# Side-chain choices in a minibinder for an Aha1-like domain

The surface this binder covers combines aromatic side chains on beta strands, loops rich in aspartate and serine, and one face of a helix. It belongs to the target, an Activator of Hsp90 ATPase homologue 1/2-like C-terminal domain-containing protein.

Target sequence: MSEASVQVTVSALVRAPVESAWEHWTTPASITQWNAASDDWHTTKATNDLQVGGQFSSTMAAKDDSASFEFSGTYTAVEPLKRIEYVLDDHRRVSITFTASSDAETLIEETFDTEATHTVEQQRSGWQAIMDNYKKFTEAQQ

The starting design, a helical minibinder of 73 residues: SLEKVRKFFNNPQGWAFLNYMKVQYASAPKKDRKKILKKLKKEIRKKVKDKKLLKAVLKELERLVEEVERAEQ

This is the structural model for those sequences.
Amino acid sequence: MSEASVQVTVSALVRAPVESAWEHWTTPASITQWNAASDDWHTTKATNDLQVGGQFSSTMAAKDDSASFEFSGTYTAVEPLKRIEYVLDDHRRVSITFTASSDAETLIEETFDTEATHTVEQQRSGWQAIMDNYKKFTEAQQ
Amino acid sequence: SLEKVRKFFNNPQGWAFLNYMKVQYASAPKKDRKKILKKLKKEIRKKVKDKKLLKAVLKELERLVEEVERAEQ
């Protein structure tokens, strides 16, 4: 890729301590509960080898059984309670930061490389919807 | 049906799958691309059960393949 990719950031202010926010972002049992952009999809299985060079995978399925596929990537940075970076199997980079704004509140920022086929807004909206599900789930665990 | 197709293409999970296929095709040596394309079509048929969605995904794969070929000319 010779040109700088357009990057998009989605975020959420999560009413949870940073330890809880990190736990629910990284634990397969939690990931299966929140990792979907809409009510029509759900993640039926997740695996996560959370270390540099480790891989994650989520099996994402339409609830009407019309389709399923894997969403996978390889970690390039892992700083517990602070930062995760990975490269998706399609080579797009993703970075997530966790910033404790208080003992009970964490700012999550997720920045990803966009792709050329879909509009930037379509991509932003889809990734933000997943982030919103994560926020809702994590806050419900408190 | 049309709503389901639209949701698939506007869903990050669906797009991640499509982009993965594009990358697999584009990264293959030209001599292997016919074999890779056949493999990708087989994978789609295994993963997509709805007939209308299957037709849409296969059509989109054809479009992505044409895009790769055009970019390399």

All structures and outcomes here come from computational predictions assessed at the interface, not from measurements. Each candidate is built on and compared with the incumbent, the best design so far. Target residues are labelled as such, and all others belong to the binder.

Candidate 1. V23→N replaces a helix 2 valine that rests against target D90. It yields a binder predicted to be about equivalent to the incumbent, which stays. The asparagine hydrogen-bonds to the backbone of target D90 and meets target H91, perhaps just repaying the cost of taking an amide out of water.

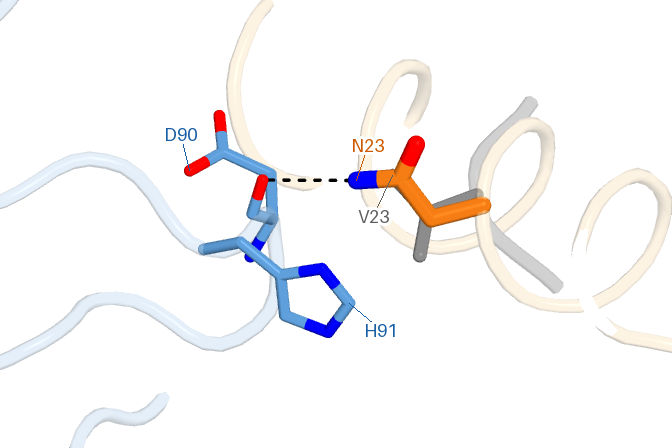
V23→N beside target D90 and H91, with the old side chain gray, the new one orange and target residues blue. Throughout, dashed lines are the polar contacts of just the one model drawn; some don't hold up in repeat predictions, and the text doesn't count them.

Candidate 2. F17→L, V48→A and E60→G shrink residues that touch target F69, A67 and, faintly, T117, respectively. Should they be made, recognition of the target is expected to deteriorate. No reliable pose emerges, so lost hydrophobic contact and a glycine-weakened helix 4 are only possible explanations.

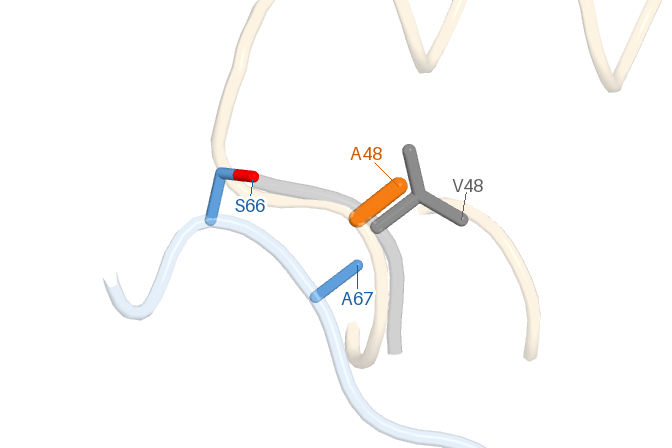
V48→A beside target S66 and A67.

Candidate 3. F8→Y, P12→D and Q13→F alter residues that lie on target W41 and F69, the target helix, and target M60, respectively. With them, the binder is predicted to bind less avidly. Its placement is too uncertain to assign contacts, though aspartate plausibly suits the surface around target W127 poorly.

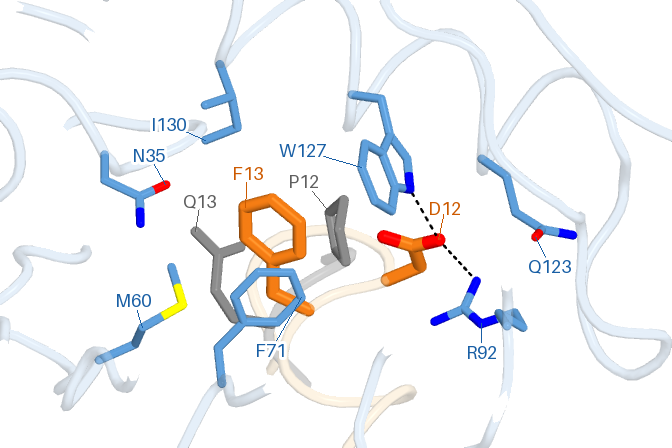
Q13→F and P12→D among target M60, F71, W127 and I130.

Candidate 4. K4→R changes a helix 1 lysine salt-bridged to target D64, and V48→L a loop valine against target A67. Grafting them onto the incumbent leaves its modelled grip about unchanged. Arginine keeps the bridge and reaches target W41 and A62, while leucine only grazes the target, so gains and losses may cancel.

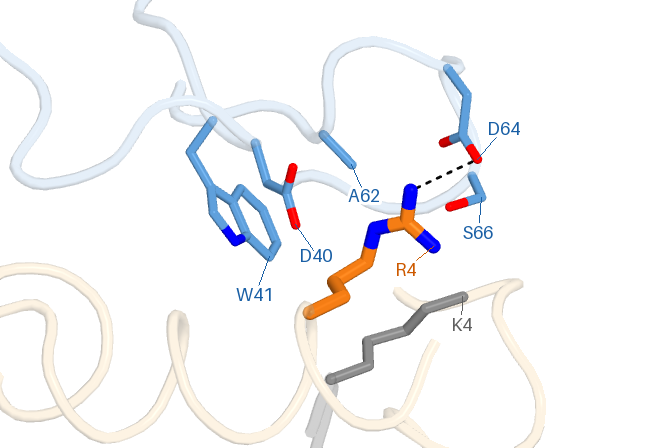
K4→R near target W41, A62 and D64.

Candidate 5. K7→N replaces a lysine paired with target D40, and E60→L a glutamate that skims target T117. The computed verdict against the incumbent: roughly equivalent. Neither new residue holds a contact, and K4 loses its bridge to target D64. These salt bridges may be worth little, or new packing by F9 and W15 may compensate.

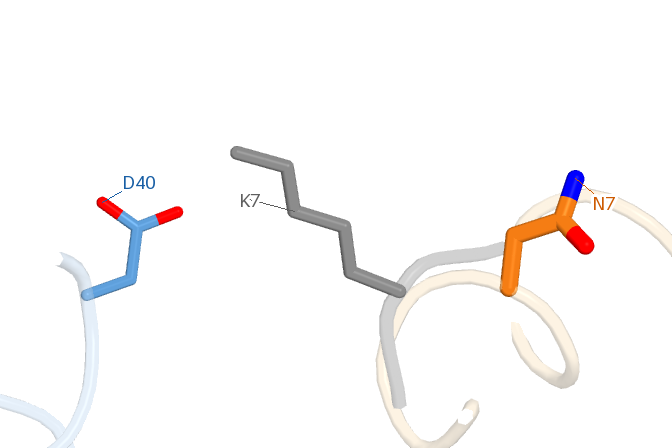
K7→N beside target D40.

Candidate 6. Q13→F and G14→Q enlarge two helix 2 residues, the first touching target M60 and the second without a steady partner. For this variant, predicted binding persists largely unchanged. Phenylalanine adds target F71, W127 and I130, and glutamine reaches target W41 and F69. The contacts do not explain why this extra packing brings no benefit.

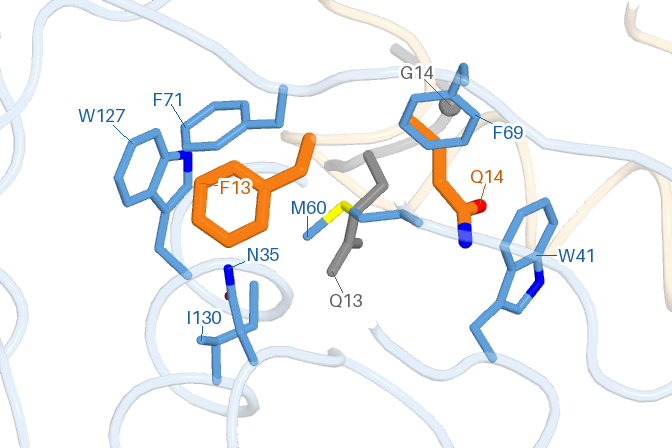
Q13→F and G14→Q among target W41, M60, F69, F71 and W127.

Candidate 7. K7→R, Q13→T and K47→R change the partners of target D40, M60, and S68 and F69, respectively. Applied together, they yield a binder computed to match the incumbent, still the starting design. R47 adds a salt bridge to target E70 and T13 reaches target F71, but the main contacts survive, which may explain the tie.

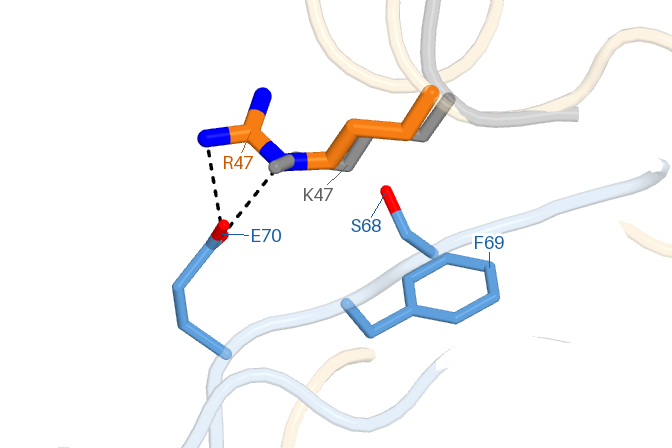
K47→R beside target S68, F69 and E70.

Candidate 8. G14→A adds a methyl group where there is no steady contact, and K47→N shortens a helix 3 lysine lying on target F69. Should both be made, predicted recognition improves greatly, and this becomes the incumbent. A14 now touches target F69, while N47 leaves that ring but keeps the backbone hydrogen bond to target S68. Alanine may fill a small gap and steady helix 2, although this pair does not separate the two effects.

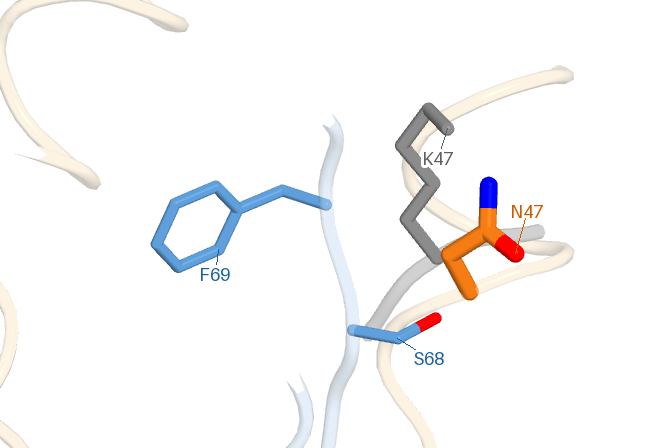
K47→N beside target S68 and F69.

Candidate 9. F17→W enlarges a helix 2 ring that sits against target F69. With it, the binder is expected to bind far more avidly, and the substitution is carried forward. Tryptophan keeps the same partner, and N47 settles against target S68. The broader indole probably covers the target's aromatic surface more fully.

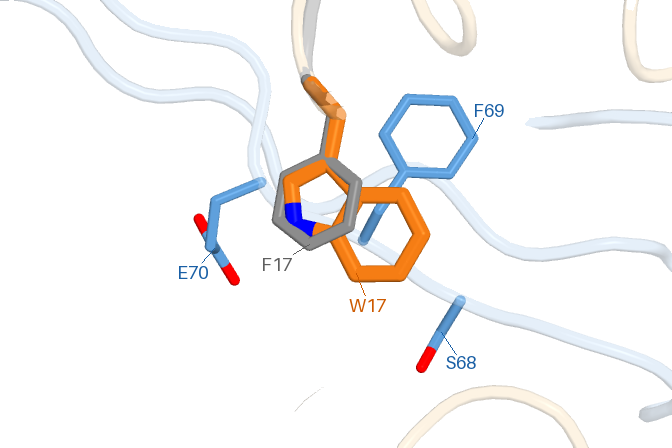
F17→W beside target S68, F69 and E70.

Candidate 10. N10→S trims a residue that brushes target H118 and Q122, and W17→I removes the indole from target F69. Grafting them onto the incumbent sharply loosens its predicted grip. Isoleucine touches target F69, E70 and F71, but Q13 loses packing and F9 loses a backbone hydrogen bond to target H118. A branched chain may be a poor substitute for a flat ring, though S10 could share the blame.

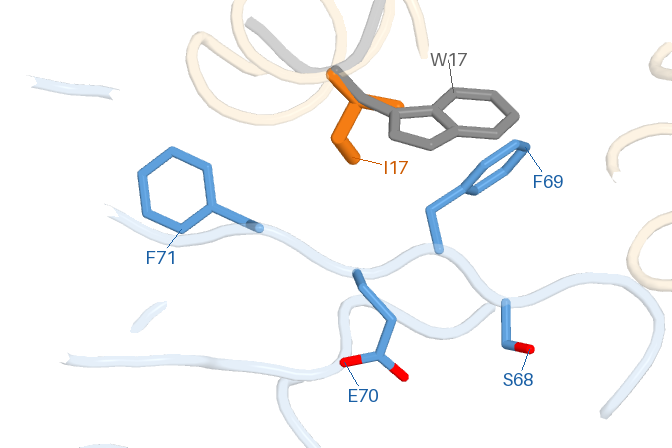
W17→I beside target F69, E70 and F71.

Candidate 11. K7→Q, F8→N and R63→I replace a ring lodged against target W41 and F69, along with two charged residues in slight contact with target D40 and T117. The prediction against the incumbent: much weaker. None of the new side chains keeps a steady contact. Losing the F8 ring is the likeliest cause, but it is not tested alone.

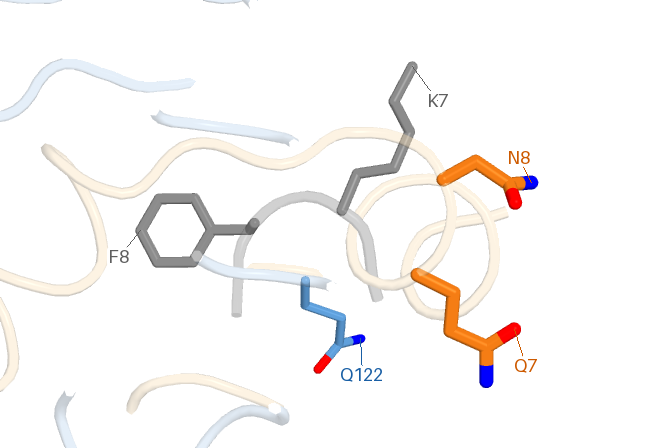
F8→N and K7→Q with target Q122, the old binder superimposed on the new pose.

Candidate 12. N11→D puts a charge on a loop residue that lightly touches target A37 and W41. For this variant, modelled binding deteriorates severely. D11 presses on target A37, while W15 loses its hydrogen bond to target E115. Since the shape hardly changes, the likely cost is holding a carboxylate beside a largely nonpolar patch.

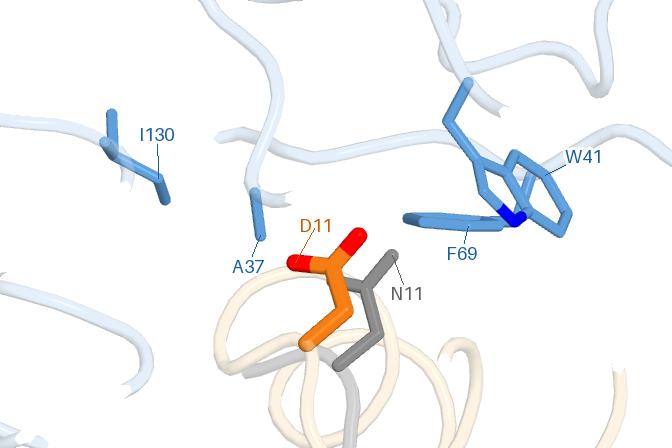
N11→D among target A37, W41, F69 and I130.

Candidate 13. Q13→I and N47→T replace amides that hydrogen-bond to target N35 and S68, while R63→N shortens a residue grazing target T117. Together they yield a far looser binder in the prediction. I13 keeps the glutamine's packing partners but lacks its hydrogen bond, and T47 hydrogen-bonds to target S68 only through the backbone. Those polar losses may matter, as may W15 leaving target E115.

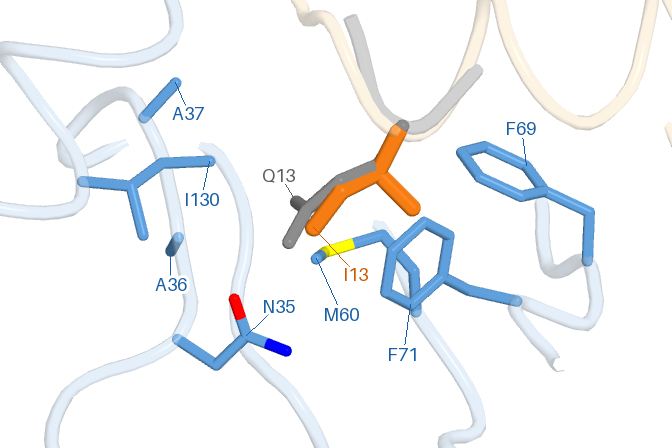
Q13→I among target N35, M60, F69, F71 and I130.

Candidate 14. W15→V shrinks a helix 2 residue that contacts target E115, T117 and H118. Should it be made, recognition is predicted to continue essentially unaltered, so the incumbent keeps W15. Valine still meets target E115 and H118, and N10 gains a hydrogen bond to target Q122. A large ring seems dispensable here.

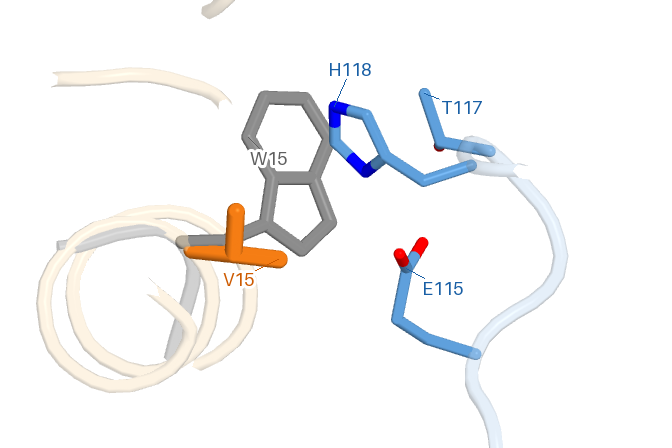
W15→V beside target E115, T117 and H118.

Candidate 15. K4→A removes the lysine bridged to target D64, P12→V replaces a proline against target A37, G126 and W127, and A16→T enlarges a neighbor of target F71. With these, the binder is predicted to bind more avidly, and all three are carried forward. T16 adds a hydrogen bond to target R92, V12 rests on target G126, and K7 takes over the bridge to target D64. Threonine's mix of methyl and hydroxyl appears to suit its site, but the credit belongs to the set.

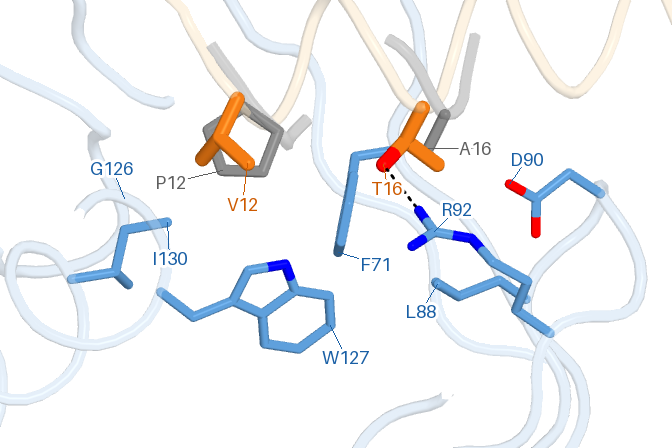
P12→V and A16→T near target F71, R92, G126 and W127.

Candidate 16. V12→D introduces an acid where valine meets target G126. Grafting it onto the incumbent loosens its computed grip. Aspartate hydrogen-bonds to target H118 and W127 but sits close to target E115. Repulsion between the two acids probably outweighs the new bonds.

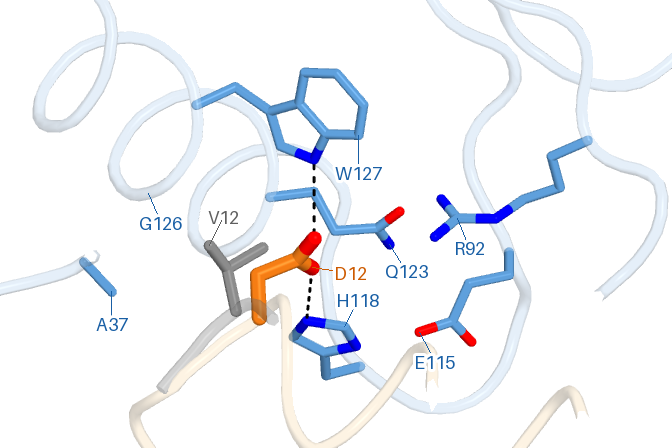
V12→D among target E115, H118, Q123 and W127.

Candidate 17. A4→P changes a residue in marginal contact with target D64 and S66, and N47→K restores lysine against target S68. The modelled result against the incumbent: about equivalent, so neither is kept. Proline leans on target S66, and lysine preserves the backbone bond to target S68. This tolerance hints that A14 matters more than N47 in candidate 8.

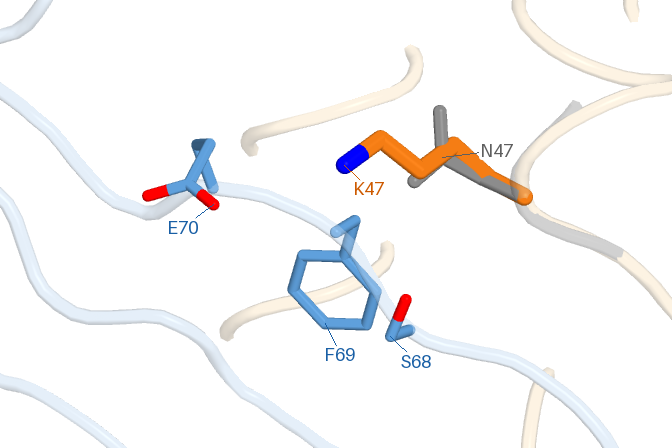
N47→K beside target S68, F69 and E70.

Candidate 18. F8→L and A14→G cut back two partners of target F69, and N47→I changes the neighbor of target S68. For this variant, predicted binding deteriorates greatly. L8 retains only target W41 and G14 scarcely reaches target F69, although I47 now touches it. Weaker packing around that ring from positions 8 and 14 is a plausible cause.

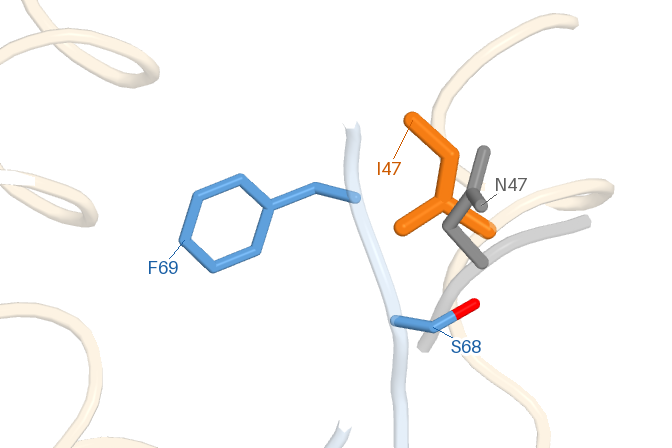
N47→I beside target S68 and F69.

The best design overall is candidate 15, which carries K4→A, P12→V, G14→A, A16→T, F17→W and K47→N. It is predicted to bind far better than the start, and its interface is modelled with confidence.

Final sequence: SLEAVRKFFNNVQAWTWLNYMKVQYASAPKKDRKKILKKLKKEIRKNVKDKKLLKAVLKELERLVEEVERAEQ

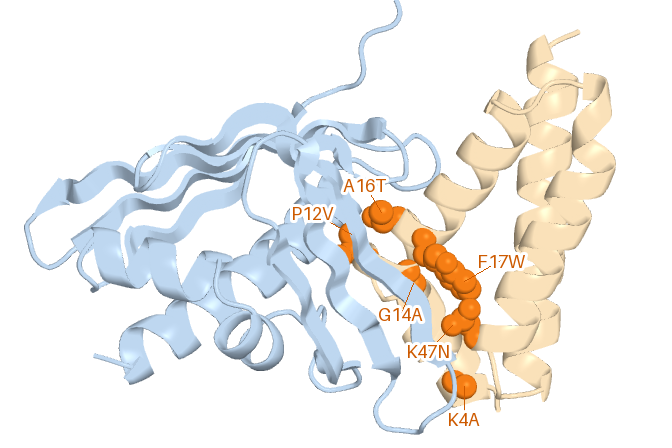
The final complex, with the target pale blue, the binder pale orange and side chains that differ from the start as orange spheres.

The predictions favor a binder that surrounds target F69 with phenylalanine at position 8, alanine at 14 and tryptophan at 17, though only the last is tested alone. Around this core they favor a neutral amide at 11, a nonpolar residue at 12 and, less certainly, side chains that both pack and hydrogen-bond: glutamine at 13 for target N35 and threonine at 16 for target R92. Positions 47, 49 and 50 hold target S68 and S66 through backbone hydrogen bonds, while positions 4, 7, 15 and 23 tolerate some variation.

The changes to avoid, by these predictions, are aspartate at 11 or 12 and, probably, smaller nonaromatic side chains at 8 or 17. Extra contacts or peripheral salt bridges are no guarantee of a gain, and a close fit around the target's aromatic patch appears to count for more.